# Designing a minibinder against a mycobacterial nucleotidyltransferase

The target is a nucleotidyltransferase from Mycobacteriaceae, possibly just one domain of the protein. Its binding site consists of exposed strands and their connecting loops, with a helical patch alongside.

Target sequence: MTLPPCDGTFAALPYRDAPYPATLNEIEAHFVDAAPESTRHRRALIMRALRLHVDIVTTLASKHGTAVRIFLDGGFITWKPKAPRDADLVVLVPPAAYPHFVQPPLFPLWTLSEVGATLGQGGGEVHAEVLRPGFGLADCYVNPDLPTSRRTWHETWSAARDLSTDNVVEGPHKGYIEVVNDHG

Starting binder: GRWIRLTFKDPNGKKQTLDIDFPDDSLSSEEMIRIVAKQLAEKYPDLSEAEREQIVSIAKRVIESQ

Predicted starting complex, target first:
Amino acid sequence: MTLPPCDGTFAALPYRDAPYPATLNEIEAHFVDAAPESTRHRRALIMRALRLHVDIVTTLASKHGTAVRIFLDGGFITWKPKAPRDADLVVLVPPAAYPHFVQPPLFPLWTLSEVGATLGQGGGEVHAEVLRPGFGLADCYVNPDLPTSRRTWHETWSAARDLSTDNVVEGPHKGYIEVVNDHG
Amino acid sequence: GRWIRLTFKDPNGKKQTLDIDFPDDSLSSEEMIRIVAKQLAEKYPDLSEAEREQIVSIAKRVIESQ
Repeated sequence: MTLPPCDGTFAALPYRDAPYPATLNEIEAHFVDAAPESTRHRRALIMRALRLHVDIVTTLASKHGTAVRIFLDGGFITWKPKAPRDADLVVLVPPAAYPHFVQPPLFPLWTLSEVGATLGQGGGEVHAEVLRPGFGLADCYVNPDLPTSRRTWHETWSAARDLSTDNVVEGPHKGYIEVVNDHG
Repeated sequence: GRWIRLTFKDPNGKKQTLDIDFPDDSLSSEEMIRIVAKQLAEKYPDLSEAEREQIVSIAKRVIESQ
């Protein structure tokens, strides 16, 4: 699908009540090649990480005889003059296949949030920092593909951020992407 | 008695604190870890298996560092 310009108030895709279907090549053309020149080197690194991550996830899905849906948001899919840090991804997996995607050897594919533990009576403390895939170039969550998951992510990723304050602006203000294959 | 405090984020990104008081000061590390895993699964059934295993792993590290 040809992606529209991100030249509005939020430097983001115009709001749509469904994600924009786009191939990785279309995403690269729009968010690396056509993006502000000062951000292109960082965006190219993110795009390489994105391609690898999608390839790994879709290969895993094929191995288990299933298909997943992959959605993309975040500063990477904007034309903001500030370089994005990563690509924000969600992978939705059919519920019957979901356990295959959350086995321990696969944990490096998913963002793991920070965790702390304190053992009382002088027992000590351990803290784990957040871990992001792709050396921090991707921020990726995996969920079962349920109507509630789709609605929650649609609402979250339709909200925009004010360019000057970075605060979330409630309501349906921007679009986001579903990563699709060519000829689909 | 002995206690453990776990801090983590739920699937919606909200910060959570789980406080567990152990019923017996003589519990082994293995028994304490088992209680942590059980209470986490009961109180936070919406956590992914990856999230639960990471939290239990961190609890294990602090418990076994004694």

The 66-residue starting binder paired its first strand with target Gly116 to Gly120 and laid its second helix across target Phe107, Leu112, Val115 and Val126. All structures and binding effects here were computed, and none was measured experimentally. Each step was compared with the reference, meaning the best design up to that point.

## Step 1: F22L and E53D

Binder Phe22, in a loop, grazed target Leu119, while Glu53 in the second helix rested on target Phe107. The pair underperformed in silico and was dropped. No reliable pose emerged, so neither change could be singled out.

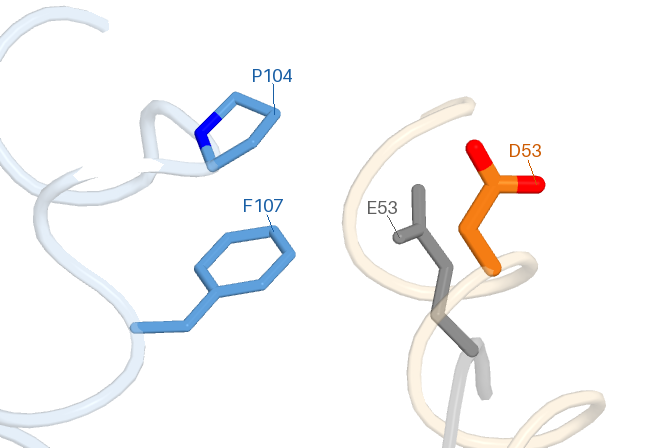
E53D is shown near target Pro104 and Phe107, with the old side chain in gray, the new one in orange and target residues in blue. Only one of the repeated predictions is pictured each time, with dashes for its possible hydrogen bonds; the discussion ignores those that don't recur across predictions.

## Step 2: E49T and R61Y

On the binder's second helix, Glu49 brushed target Val102 and Phe107, and Arg61 lay against target Val126. Predicted affinity decreased, so the reference stayed. The variant could not be placed with confidence, leaving the cause unclear.

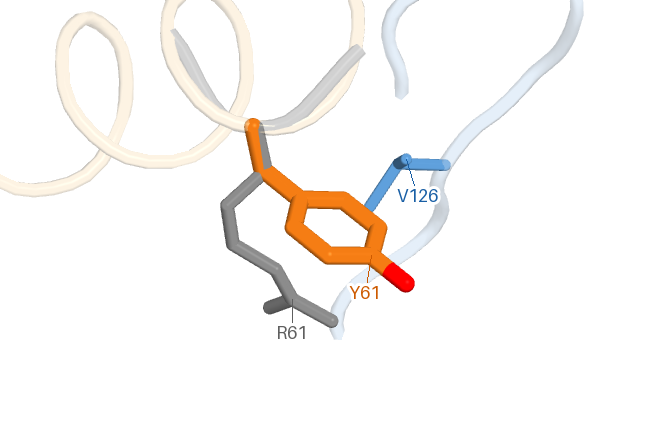
R61Y is shown beside target Val126, with the variant overlaid on the earlier pose.

## Step 3: I4V

Ile4, on the binder's pairing strand, contacted target Leu119. Trimming it to valine underperformed in silico and was not kept. Without a dependable pose, one can only suggest that the shorter side chain covered the leucine less well.

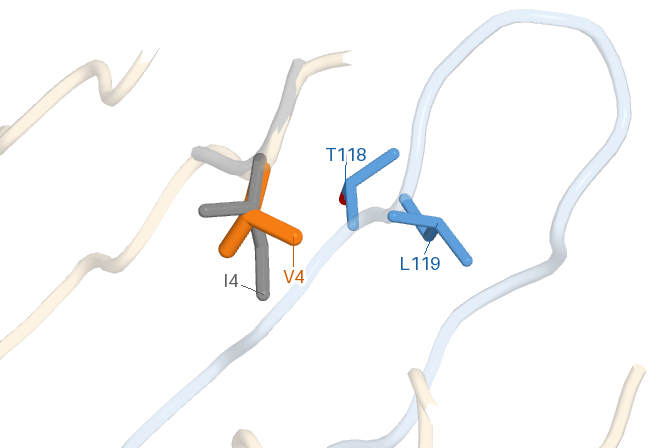
I4V is shown near target Thr118 and Leu119, with the variant overlaid on the earlier pose.

## Step 4: E49V

Binder Glu49 had only glancing contact with target Val102 and Phe107. Predicted affinity was essentially unchanged, and glutamate stayed. Valine touched the same residues just as lightly, probably lying too far out for its hydrophobicity to help.

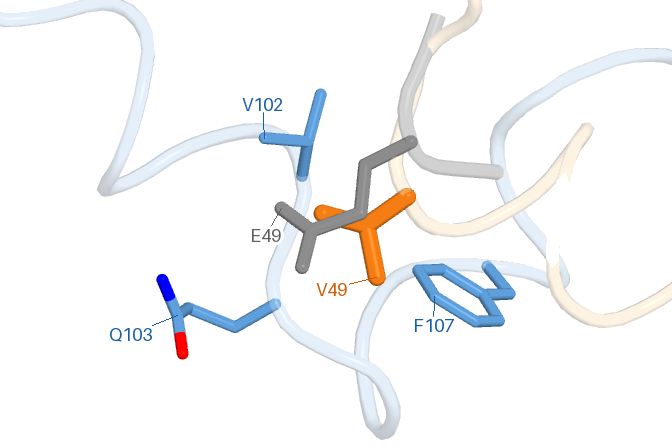
E49V is shown with target Val102, Gln103 and Phe107.

## Step 5: N12L and I58V

Binder Asn12, in a loop, had no consistent partner, whereas Ile58 in the second helix sat on target Val115, Val126 and Ala128. Together the changes increased predicted affinity, and both entered the reference.

Leu12 reached target Ser149, Thr152 and Trp153, and Val58 stayed on target Val115 and Val126. Binder Pro11 also gained a backbone hydrogen bond to target Asn143. The loop's new packing or a better helix fit could have been responsible, since neither change was tested alone.

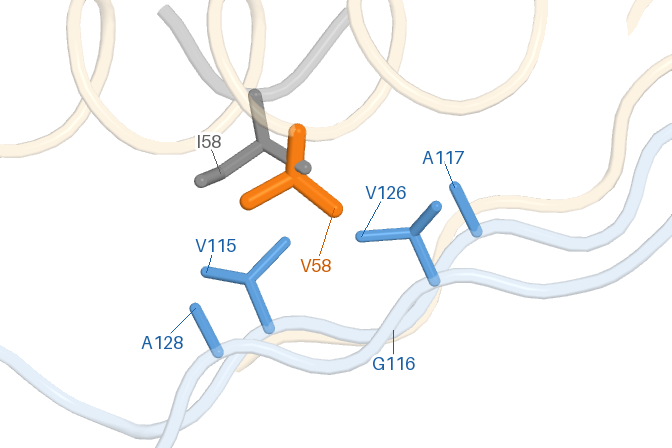
I58V is shown among target Val115, Gly116, Ala117, Val126 and Ala128.

## Step 6: Q54W

Gln54, in the binder's second helix, leaned on target Leu112. With tryptophan there, the design outperformed the reference in silico by a wide margin and replaced it.

Trp54 nestled among target Phe107, Leu112, Val115, Ala128 and Leu131 and hydrogen-bonded to the backbone of target Ser113. The indole likely filled a hydrophobic hollow that glutamine had left largely empty, while also offering an NH donor. Nearby, binder Glu51 gained hydrogen bonds to target Ser113, and binder Glu49 met target Tyr98. Binder Lys9, Pro11 and Leu12 lost their respective contacts with target Ser113, Asn143 and Thr152.

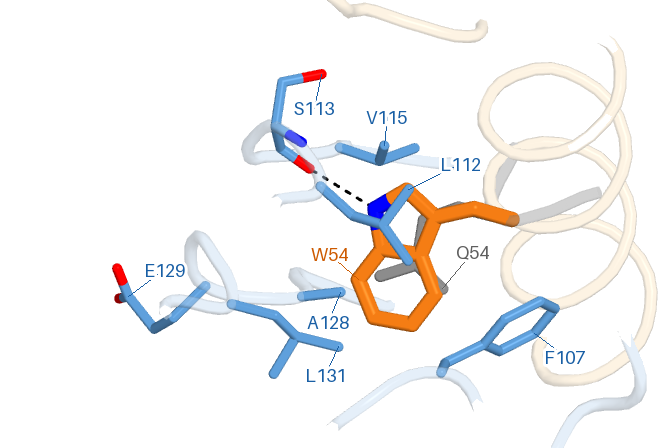
Q54W is shown among target Phe107, Leu112, Ser113, Val115, Ala128 and Leu131, with the old binder overlaid on the new pose.

## Step 7: R2S and R61Y

Arg2, near the binder's N-terminus, lay on target Leu119, and binder Arg61 on target Val126. Predicted affinity decreased sharply, and both changes were discarded.

The pose shifted, with Ser2 skimming target Gly120 and Gln121 and Tyr61 moving onto target Ala128. Binder Lys9 gained a salt bridge to target Asp139, but binder Gly1 and Thr7 lost hydrogen bonds to target Gln121 and Gly116. Either change might have unsettled the strand pairing.

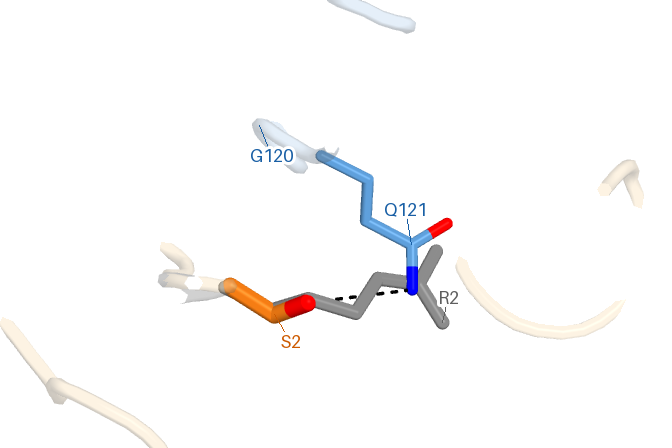
R2S is shown near target Gly120 and Gln121, with the old binder overlaid on the new pose.

## Step 8: G1V and R61Q

Binder Gly1 made a backbone hydrogen bond to target Gln121, and binder Arg61 contacted target Val126. The variant performed about level with the reference in silico and was not adopted. Both contacts survived, which suggests that neither depended on the original side chain.

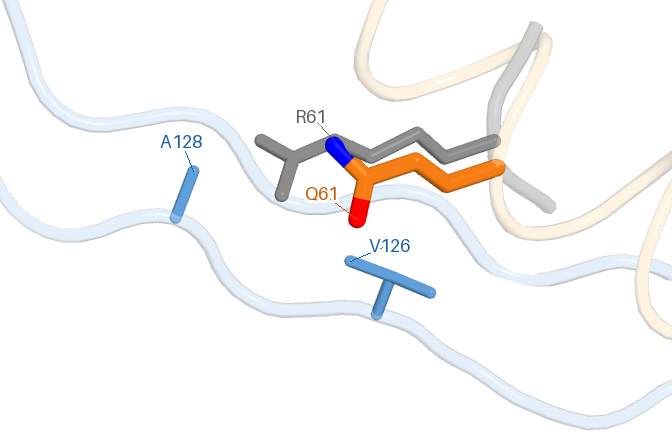
R61Q is shown next to target Val126 and Ala128.

## Step 9: F8I

Phe8, on the binder's first strand, made only slight contact with target Glu114 and Val115. Isoleucine increased predicted affinity and was carried forward.

Ile8 itself merely grazed target Ser113 and Glu114. However, binder Lys9 gained a backbone-to-backbone hydrogen bond with target Glu114, and binder Pro11 settled on target Thr111 with a backbone hydrogen bond to target Arg132. The smaller, β-branched residue plausibly let the strands pair further along.

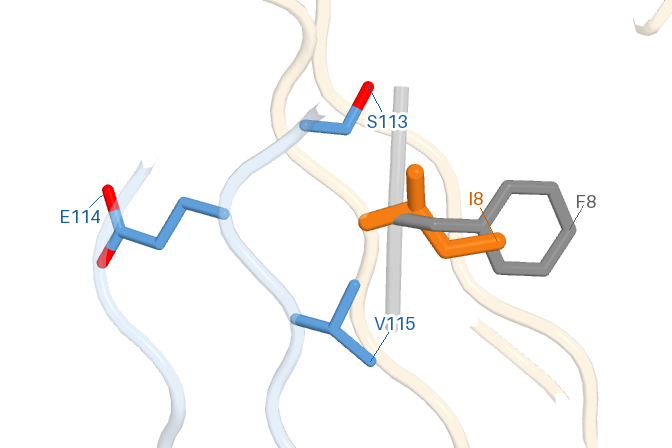
F8I is shown opposite target Ser113, Glu114 and Val115.

## Step 10: R61K

Binder Arg61 rested on target Val126. Lysine left predicted affinity much as it was, so arginine remained. Lys61 kept the contact, presumably through its similarly flexible aliphatic stem.

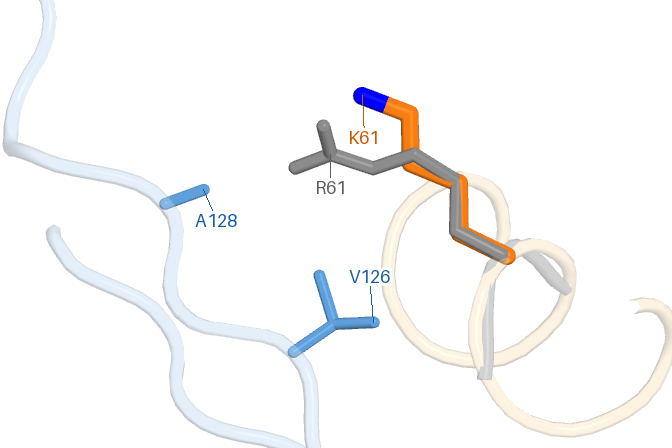
R61K is shown alongside target Val126 and Ala128.

## Step 11: G1S and W54Q

Binder Gly1 hydrogen-bonded to target Gln121, while binder Trp54 occupied the hollow by target Phe107, Leu112 and Leu131 and bonded to target Ser113. This combination underperformed badly in silico and was set aside.

Ser1 retained its backbone bond, but Gln54 only brushed target Val115, Ala128 and Glu129. Binder Thr7, Pro11 and Glu51 also lost contacts. Given step 6, removing the indole was the likelier cause.

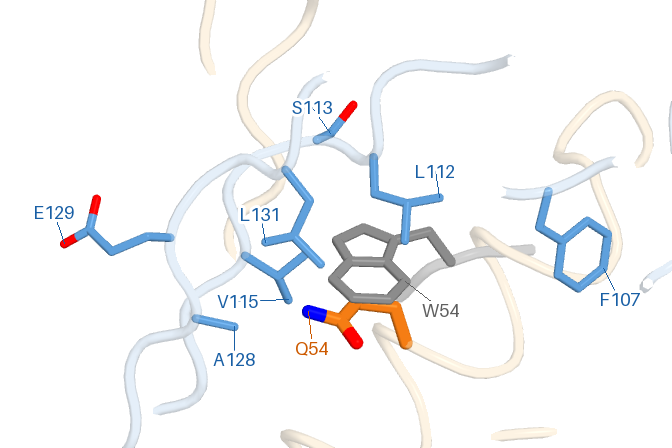
W54Q is shown amid target Phe107, Leu112, Ser113, Val115, Ala128 and Leu131.

## Step 12: R61Y

Binder Arg61, lying against target Val126, was now changed to tyrosine on its own. A large decrease in predicted affinity followed, and the reference held.

Tyr61 still contacted target Val126, yet binder Thr7 and Lys9 lost their hydrogen bonds to target Gly116 and Glu114, and binder Pro11 left target Thr111. Because glutamine and lysine were tolerated, a bulky, rigid ring seems a likelier problem than lost charge. It may also have contributed in steps 2 and 7.

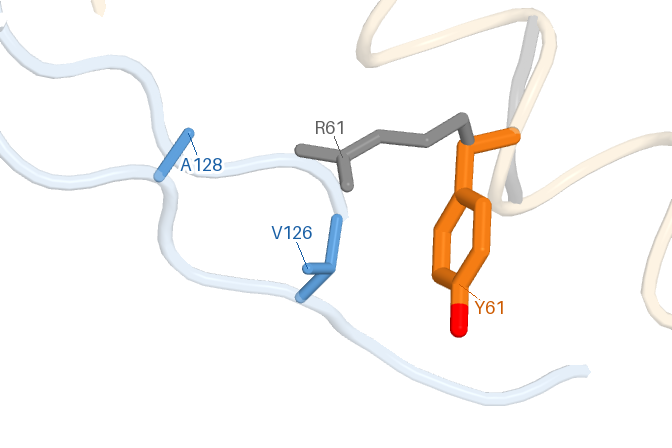
R61Y is shown by target Val126 and Ala128.

## Step 13: I4N and R61W

Binder Ile4 and Arg61 contacted target Leu119 and Val126, respectively. Predicted affinity decreased steeply, and neither change was retained.

The binder moved, putting Trp61 on target Phe107 and Trp54 against target Trp110. Asn4 made a backbone bond with target Thr118, while binder Gly1 and Trp3 lost theirs to target Gln121 and Gly120. Both a polar residue facing the leucine and another large ring at position 61 were plausible causes.

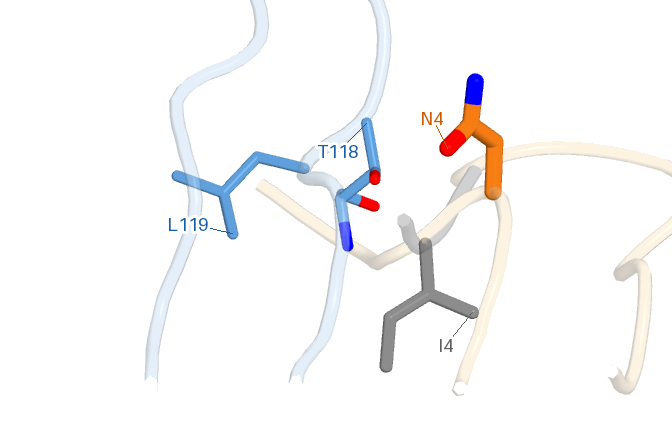
I4N is shown close to target Thr118 and Leu119.

## Step 14: W54F

Binder Trp54 touched target Phe107, Leu112, Val115, Ala128 and Leu131 and bonded to the target's Ser113 backbone. The phenylalanine variant strongly underperformed in silico, so tryptophan stayed. No trustworthy pose was obtained, but the smaller ring and missing NH donor may both have mattered.

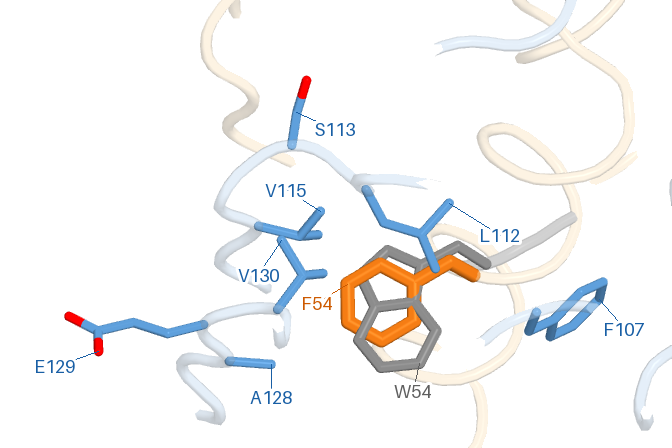
W54F is shown with target Phe107, Leu112, Ser113, Val115, Ala128 and Val130.

## Step 15: V62I

Val62, late in the binder's second helix, covered target Ala117, Leu119 and Gly124 through Val126. There was no clear change in predicted affinity, and valine was kept. Ile62 traded target Ala117 for Gly123, while binder Val58 lost touch with target Val126. The extra bulk apparently just redistributed the packing.

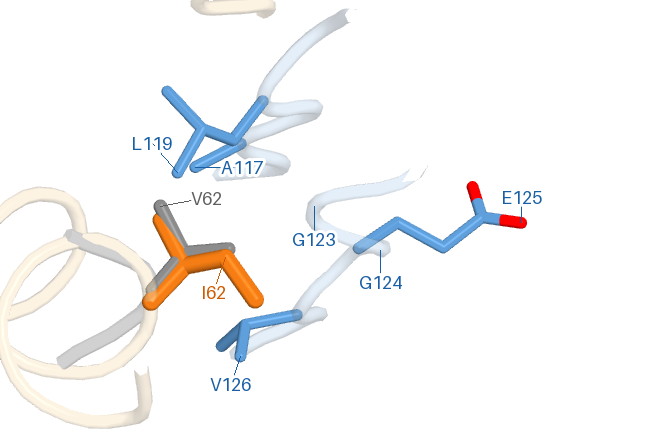
V62I is shown against target Ala117, Leu119 and Gly123 through Val126.

## Step 16: P11S and E51D

Binder Pro11 sat on target Thr111 and made a backbone bond to target Arg132. Binder Glu51 lay against target Leu112 and Ser113, hydrogen-bonding to the serine's backbone and side chain. Predicted affinity decreased greatly, and the pair was dropped.

Ser11 kept the backbone bond and added a hydrogen bond to target Tyr141, but no longer packed against target Thr111. Asp51 preserved the hydrogen bonds with less packing, and binder Ala50 left target Val102. A floppier loop or the shorter acid could have contributed, though these modest contact differences did not clearly explain so large a loss.

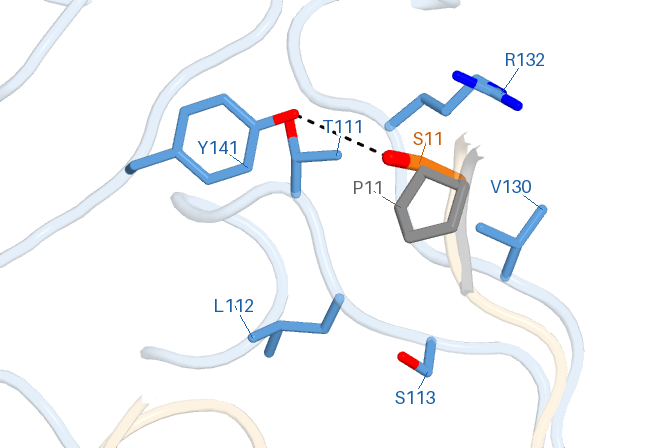
P11S is shown near target Thr111, Arg132 and Tyr141.

## The resulting design

The overall best came from step 9 and carried F8I, N12L, Q54W and I58V. It far outperformed the starting binder in silico, with a confidently predicted interface.

Final sequence: GRWIRLTIKDPLGKKQTLDIDFPDDSLSSEEMIRIVAKQLAEKYPDLSEAEREWIVSVAKRVIESQ

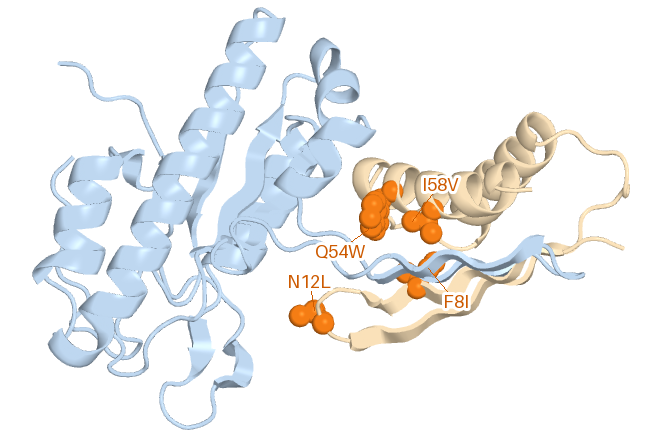
The final complex shows the target in pale blue and the binder in pale orange, with side chains that differ from the start as orange spheres.

## What this target wants from a binder

The predictions favor tryptophan at binder position 54, filling the hollow lined by target Phe107, Leu112, Val115, Ala128 and Leu131 and bonding to the target's Ser113 backbone. Neither glutamine nor phenylalanine matched it.

They also favor a binder strand paired along target Glu114 to Gly120, with isoleucine at positions 4 and 8. On the helix, aliphatic residues at binder positions 55, 58 and 62 covered target Val115, Ala117, Leu119 and Val126, with valine or isoleucine about equal at 62. Binder Pro11 and Glu51 look worth keeping, although they were only replaced together. Leu12 came in alongside Val58 but had no steady contact in the final model.

Binder positions 1 and 49 appeared more forgiving. At position 61, the predictions favor a flexible polar side chain such as arginine, lysine or glutamine. They argue against large aromatics there, against shortening binder Ile4, and against changes that loosen the strand pairing.